A cysteine in a loop, close to a helical stretch of leucines and charged residues, marks the site considered here. The target is a STAS domain-containing protein from Geodermatophilaceae, possibly one domain of it, and the binder is a 112-residue nanobody.

Target sequence: MTTTPAGRGIVRLLNTADGRALCLAGEVDADAVDAFLRRYGREPVRVDRIDAGSVTWLSEPAVDLVLDHLDAAGRAGRPVACSGPPQVRRLLAGGHASRTVPTEEGPAHPWT

Starting nanobody: EVQLVESGGGLVQAGGSLRLSCVASGIDVSESYLAWYRQPPGNERDWVATIGAGGIYYADSVKGRFTVSRDNAKNTLYLQMNSLEPEDTATYYCWDSYDDIWGQGTLVTVSS

Predicted complex (target, then binder):
Amino acid sequence: MTTTPAGRGIVRLLNTADGRALCLAGEVDADAVDAFLRRYGREPVRVDRIDAGSVTWLSEPAVDLVLDHLDAAGRAGRPVACSGPPQVRRLLAGGHASRTVPTEEGPAHPWT
Amino acid sequence: EVQLVESGGGLVQAGGSLRLSCVASGIDVSESYLAWYRQPPGNERDWVATIGAGGIYYADSVKGRFTVSRDNAKNTLYLQMNSLEPEDTATYYCWDSYDDIWGQGTLVTVSS
């Protein structure tokens, strides 16, 4: 439903023959994330992959959205690959590094 | 180029322990989204544990017996397996979500 101008970011769920994908493209700002959450709800949904291959930049809320979906898949025991260019991976690692990361016996932080 | 190499598998008596290693190159284990899976003979690949943004998650069948940890200086992910049972017999794989890369696997055989 959303029309995206050149360079403007988008987040959507696509149902494909290969399964459901969380797709991000462009400069994904807080407004794009908020629009996604209003449409699909705030709880992570089941996805089979995350495709950030056309992302040029992720805002902090967009990083959180991606990581929340990865964590939900991880808790469910599903291998959900998250593709993206190197700059996107660096942003995800930065957000990942800012979260509580358990040590060896790591606390169970299902939520914080 | 991203590579994951598992090692540490072998034959062990029930009740015994093993520690598996997954040595990574081309990525930084401390900033990665990684998991352990296992494939019992003749069966599908089953999830074992994930080290993710929100914590470390374990399959119910291994909780309390298996522990995941990282050694950032060696760029290595570990799986400490205690109180092993014959049902733990499988080829164990590590997996990197960001690159969708699997290791070659290391065979663990637990004899009764």

All structures and all gains or losses in binding come from computation, and none has been checked by experiment. Residues are numbered sequentially along each chain, without an antibody scheme. Each round changes the template, meaning the best design so far, and is judged against it.

## Round 1: D99E

What does D99E, in the nanobody's CDR3, do to the starting design? The modelled interaction gets stronger. Both acids form a salt bridge with target R89, but the pose shifts and binder Y98 loses its backbone hydrogen bond to that arginine. The longer glutamate may let the charges pair more comfortably. E99 enters the template.

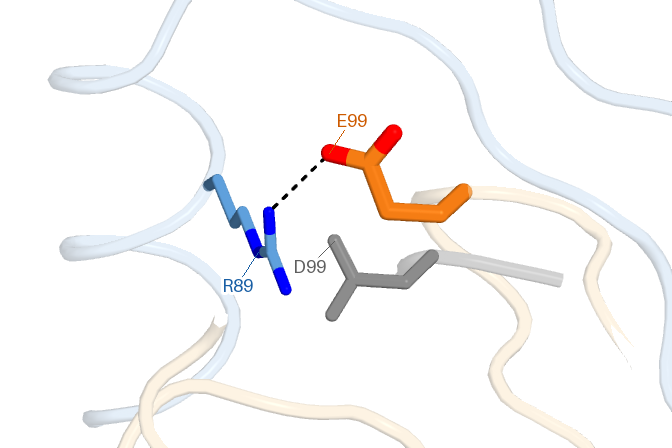
D99E beside target R89, with the old side chain gray, the new one orange and target residues blue. Each close-up shows one of several predicted models, with close polar atoms joined by dashes; the description keeps to bonds found in a majority of the models.

## Round 2: Y98F

How does the neighboring change Y98F fare? The calculation favors it. Tyrosine lies against target L70, C82, R89 and L92, and phenylalanine keeps all but R89, while binder Y57 slips off target G74. This largely nonpolar patch probably suits a ring with no hydroxyl to bury. F98 is kept.

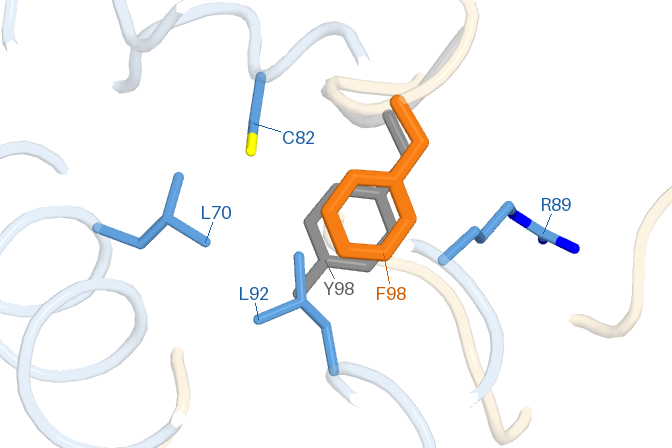
Y98F with target L70, C82, R89 and L92, the old binder laid onto the new pose.

## Round 3: S97V

What follows from S97V, also in CDR3? The modelled interface deteriorates sharply. Serine hydrogen-bonds to the backbone of target V80 and C82, and its own backbone pairs with that of C82. The valine variant cannot be placed reliably, so its contacts are unknown. A branched side chain with no hydroxyl seems ill suited to this exposed backbone.

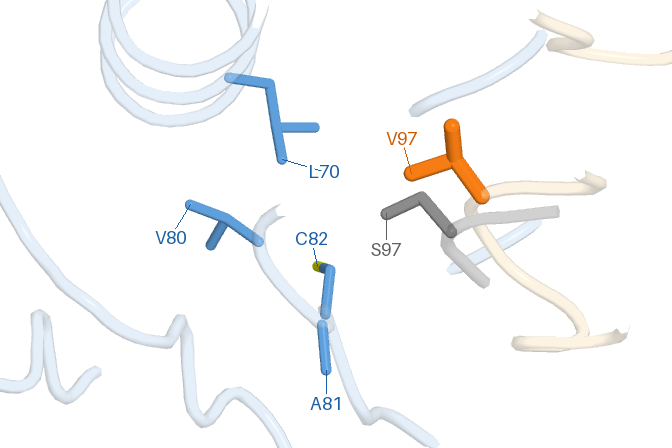
S97V near target L70, V80, A81 and C82.

## Round 4: Y57A

What happens when Y57A shortens a CDR2 side chain? The modelled interaction gets weaker. Tyrosine packs against and hydrogen-bonds to target D71 and R75, whereas alanine only grazes R75. The pose shifts, and binder T50 loses its hydrogen bond to the backbone of target G74. New contacts, including a hydrogen bond from binder Y33 to D71, apparently do not make up the loss.

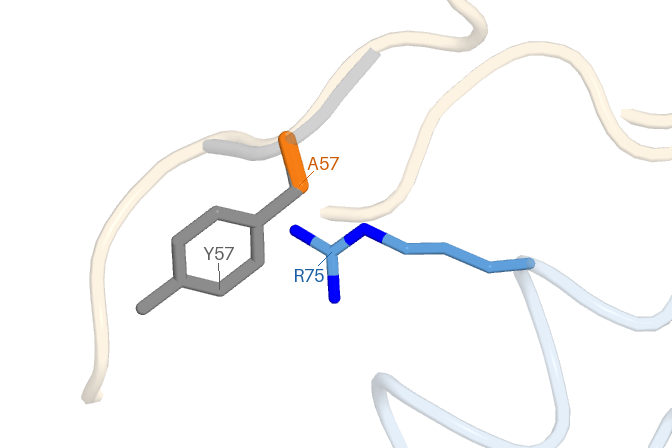
Y57A beside target R75, the old binder laid onto the new pose.

## Round 5: D100G

How does the calculation treat D100G in CDR3? It strongly disfavors the change. Aspartate rests on target A81, which glycine hardly reaches. So small a contact seems insufficient to explain the drop, and glycine may also loosen the loop that carries binder residues 97 to 99.

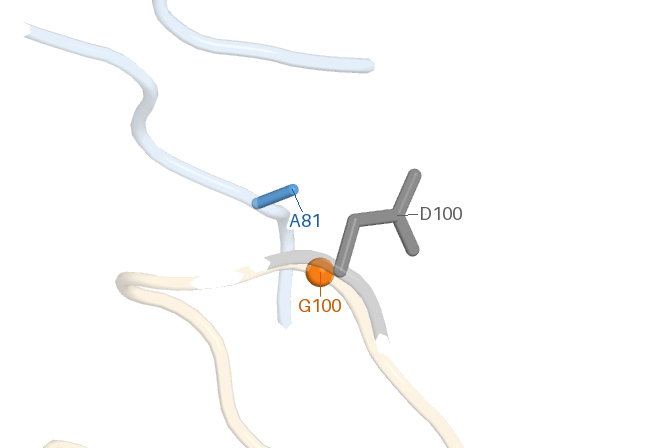
D100G beside target A81.

## Round 6: Y33P

What is the effect of Y33P in CDR1? The modelled interaction gets much weaker. The tyrosine lies against target L70 and H96, and with proline no dependable pose emerges. Proline removes the aromatic ring and the backbone NH while restricting the chain, so it could harm both the contact and the nanobody's local fold.

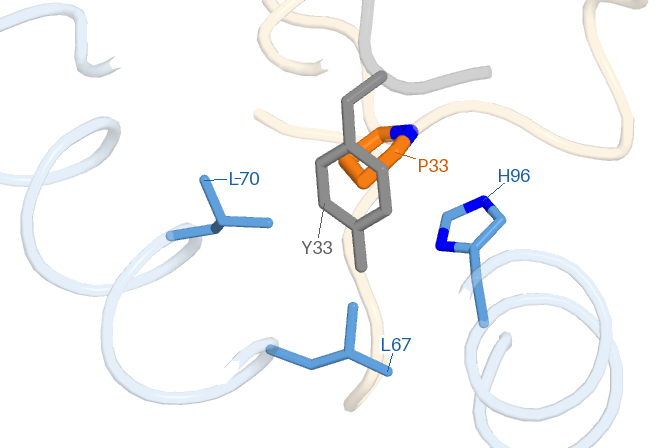
Y33P near target L67, L70 and H96.

## Round 7: I27D

What about I27D, earlier in CDR1? The modelled interface deteriorates badly. Neither residue touches the target consistently, yet binder Y37 leaves target P79, and binder T50 and S97 lose hydrogen bonds to the backbone of target G74 and C82, respectively. The effect is presumably indirect: isoleucine may anchor CDR1 in the nanobody's core, where a charge would fit poorly.

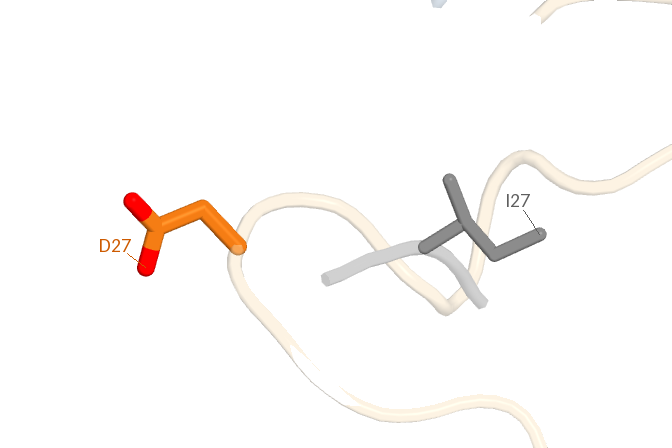
I27D, the old binder laid onto the new pose, with no target residue close enough to draw.

## Round 8: F98Q

Where does F98Q take the template? It is heavily disfavored by the calculation. Phenylalanine covers target L70, C82 and L92, while the glutamine variant has no trustworthy placement. A flexible polar amide is probably a poor match for this greasy surface, in keeping with the preference for phenylalanine over tyrosine.

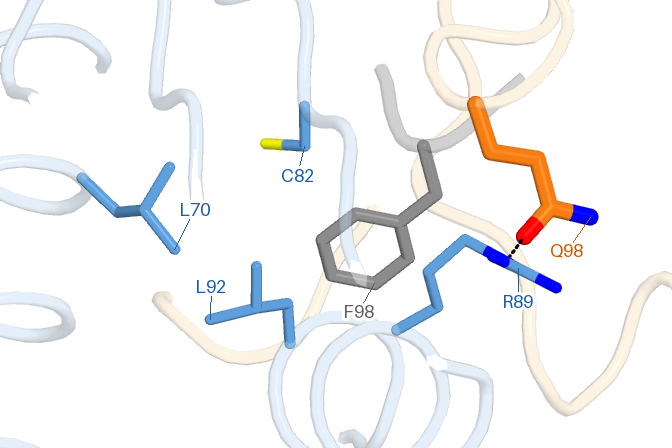
F98Q among target L70, C82, R89 and L92.

## Round 9: D100Q

What does D100Q do in CDR3? The modelled interaction gets far weaker. Glutamine still meets target A81, but the pose moves. Binder Y37 gains a hydrogen bond to the backbone of target R78, while binder W47 leaves target P79, and binder T50 and Y57 lose hydrogen bonds to target G74 and D71, respectively. Together with the glycine result, this suggests that side-chain length matters here.

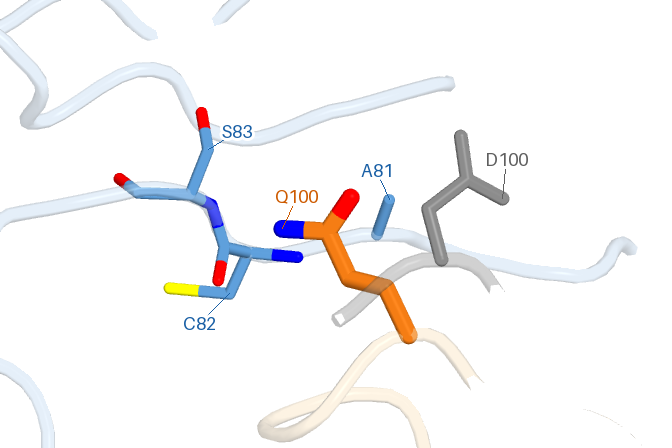
D100Q near target A81, C82 and S83.

## Round 10: Y33F

How does Y33F compare with the template? The modelled interface deteriorates. Phenylalanine keeps the tyrosine's contacts with target L70 and H96 and adds L67, but binder T50 loses its hydrogen bond to the backbone of target G74. The hydroxyl may help seat the nanobody, though it has no steady hydrogen bond to the target in this template, so the contacts give only a partial explanation.

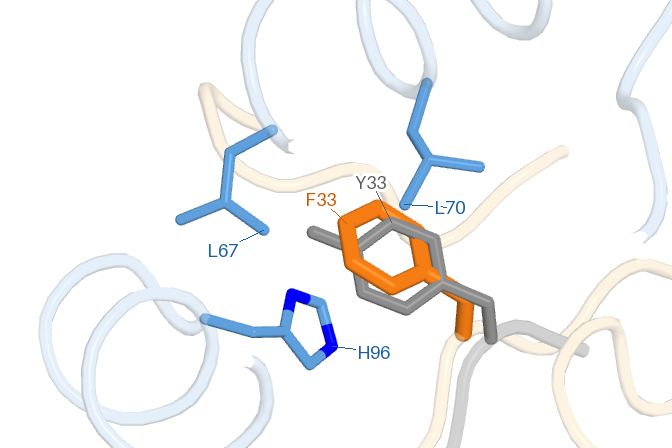
Y33F with target L67, L70 and H96.

## Round 11: A53R, W95V and F98W

What comes of combining A53R in CDR2 with W95V and F98W in CDR3? The calculation strongly disfavors the set, and the pose becomes uncertain. In the template, binder A53 touches target R99 and makes a backbone hydrogen bond to target D71. Binder W95 spans target P79, V80 and A81, and F98 covers target L70, C82 and L92. Charge repulsion at 53, lost packing at 95 and crowding at 98 are all plausible, but no single change can be blamed.

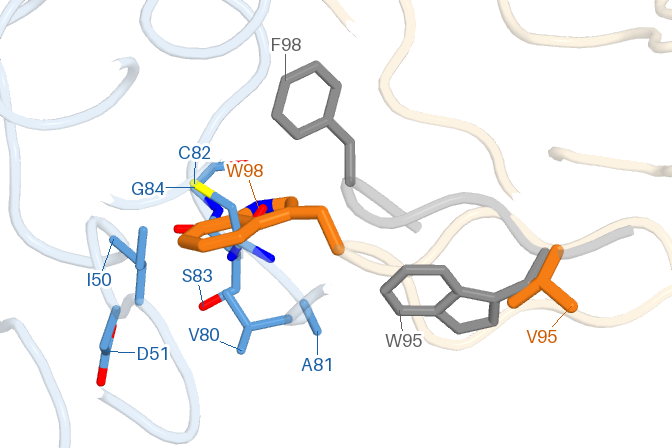
F98W and W95V near target V80, A81, C82 and S83, the variant laid onto the earlier design's pose.

## Round 12: Y57F

What does Y57F do in CDR2? The modelled interface improves. Phenylalanine gives up the hydrogen bonds to target D71 and R75 but still packs against both and adds G74. Binder Y33 gains a hydrogen bond to D71, and binder A53 gains contact with target L67 and H96. Given the alanine result, the ring appears to matter more than its hydroxyl. F57 joins the template.

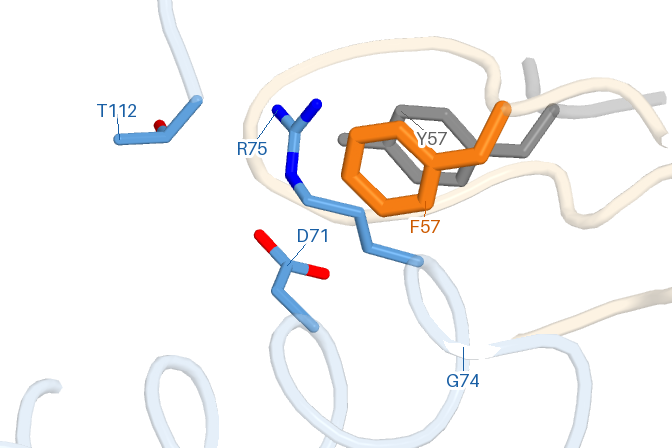
Y57F with target D71, G74, R75 and T112.

## Round 13: A53L

How does A53L fare in CDR2? The modelled interaction gets weaker. Alanine touches target L67, H96 and R99 and makes a backbone hydrogen bond to D71, while leucine retains only L67. As the pose shifts, binder Y33 leaves target H96 and trades its hydrogen bonds to D71 for one to the backbone of target G74. In this template, the extra bulk seems to displace useful contacts.

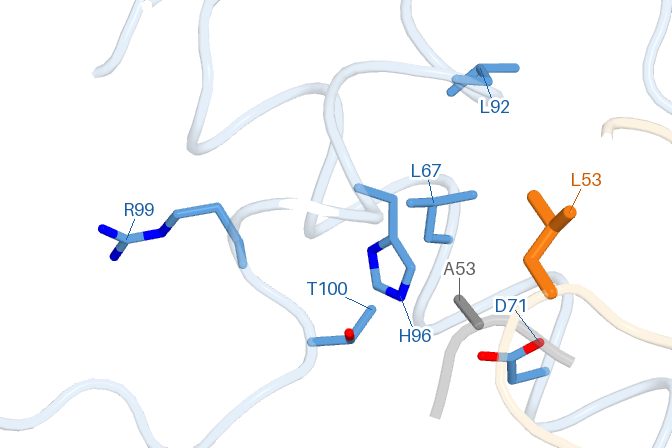
A53L among target L67, D71, L92, H96, R99 and T100.

## Round 14: I56P

What results from I56P, also in CDR2? The modelled interface deteriorates greatly. Neither side chain has a lasting contact with the target, but the pose changes, with binder T50 losing its hold on target G74 and binder Y33 leaving target H96. Proline probably distorts the backbone that positions nearby contact residues.

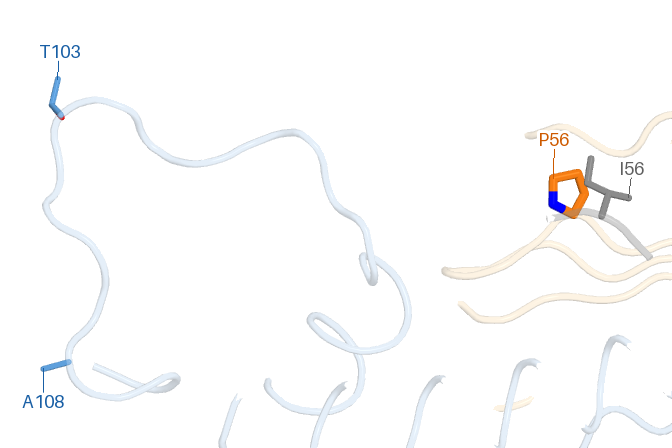
I56P near target T103 and A108.

## Round 15: S30Y

What does S30Y do in CDR1? The modelled interaction stays about the same. Serine only brushes target H96 and A97, and tyrosine extends that faint contact to P102 and E104, while binder I56 picks up target T103. Such glancing contacts appear to add little, and the template keeps S30.

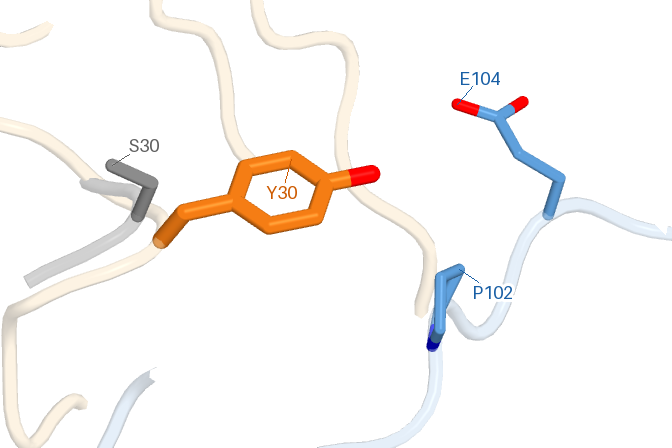
S30Y near target P102 and E104.

## Round 16: A53L, G54R and D100N

What happens when A53L and G54R in CDR2 are combined with D100N in CDR3? The modelled interaction gets stronger. Glycine offered only a backbone hydrogen bond to target D71. Arginine forms salt bridges with target D68 and D71, packs against L67 and hydrogen-bonds to its backbone. In the shifted pose, binder L53 trades alanine's contacts for target L92 and A93, and N100 keeps the contact with target A81. Binder Y33 leaves target H96, and F98 leaves target L70.

The new charge pairing is a plausible source of the gain, but neither G54R nor D100N is tested alone. A53L is disfavored by itself, so its value may depend on its companions. All three changes are kept.

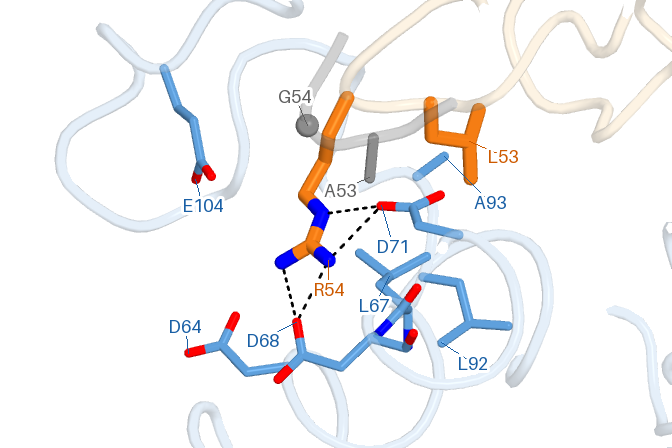
A53L and G54R with target D64, L67, D68, D71, L92, A93 and E104.

## The resulting design

The best design overall is that of round 16, carrying A53L, G54R, Y57F, Y98F, D99E and D100N. Its modelled interaction is much stronger than that of the start, and its interface is predicted with confidence.

Final sequence: EVQLVESGGGLVQAGGSLRLSCVASGIDVSESYLAWYRQPPGNERDWVATIGLRGIFYADSVKGRFTVSRDNAKNTLYLQMNSLEPEDTATYYCWDSFENIWGQGTLVTVSS

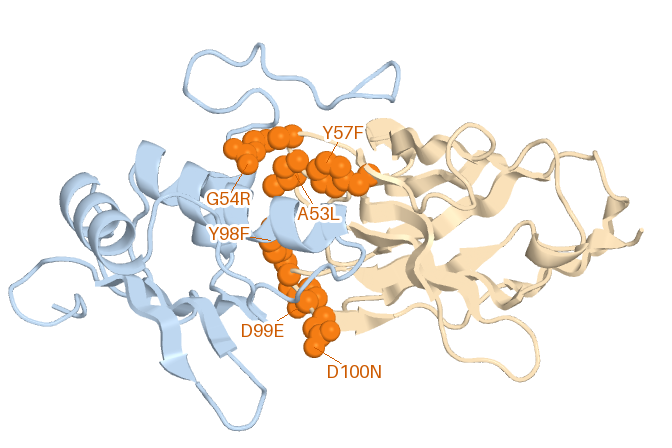
The whole final complex, with the target pale blue, the binder pale orange and the side chains that differ from the start as orange spheres.

## What this target wants

Along the target loop from P79 to C82, the predictions favor a small hydrogen-bonding serine at binder position 97, with W95 and the framework residues Y37 and W47 packing nearby. They favor phenylalanine at 98 against target C82 and L92, and glutamate at 99 opposite target R89. Position 100 appears to suit a short polar side chain, aspartate or asparagine.

On the target helix from L67 to R75, they favor tyrosine at binder 33 and phenylalanine at 57, and the hydrogen bond from binder T50 to target G74 is missing in several weaker designs. Arginine at 54, facing target D68 and D71, and leucine at 53 are supported only as part of a combination with N100.

The calculations disfavor valine at binder 97, glutamine at 98, glycine or glutamine at 100, alanine at 57, and phenylalanine or proline at 33. They also argue against aspartate at 27 and proline at 56, positions that probably help shape the binding loops.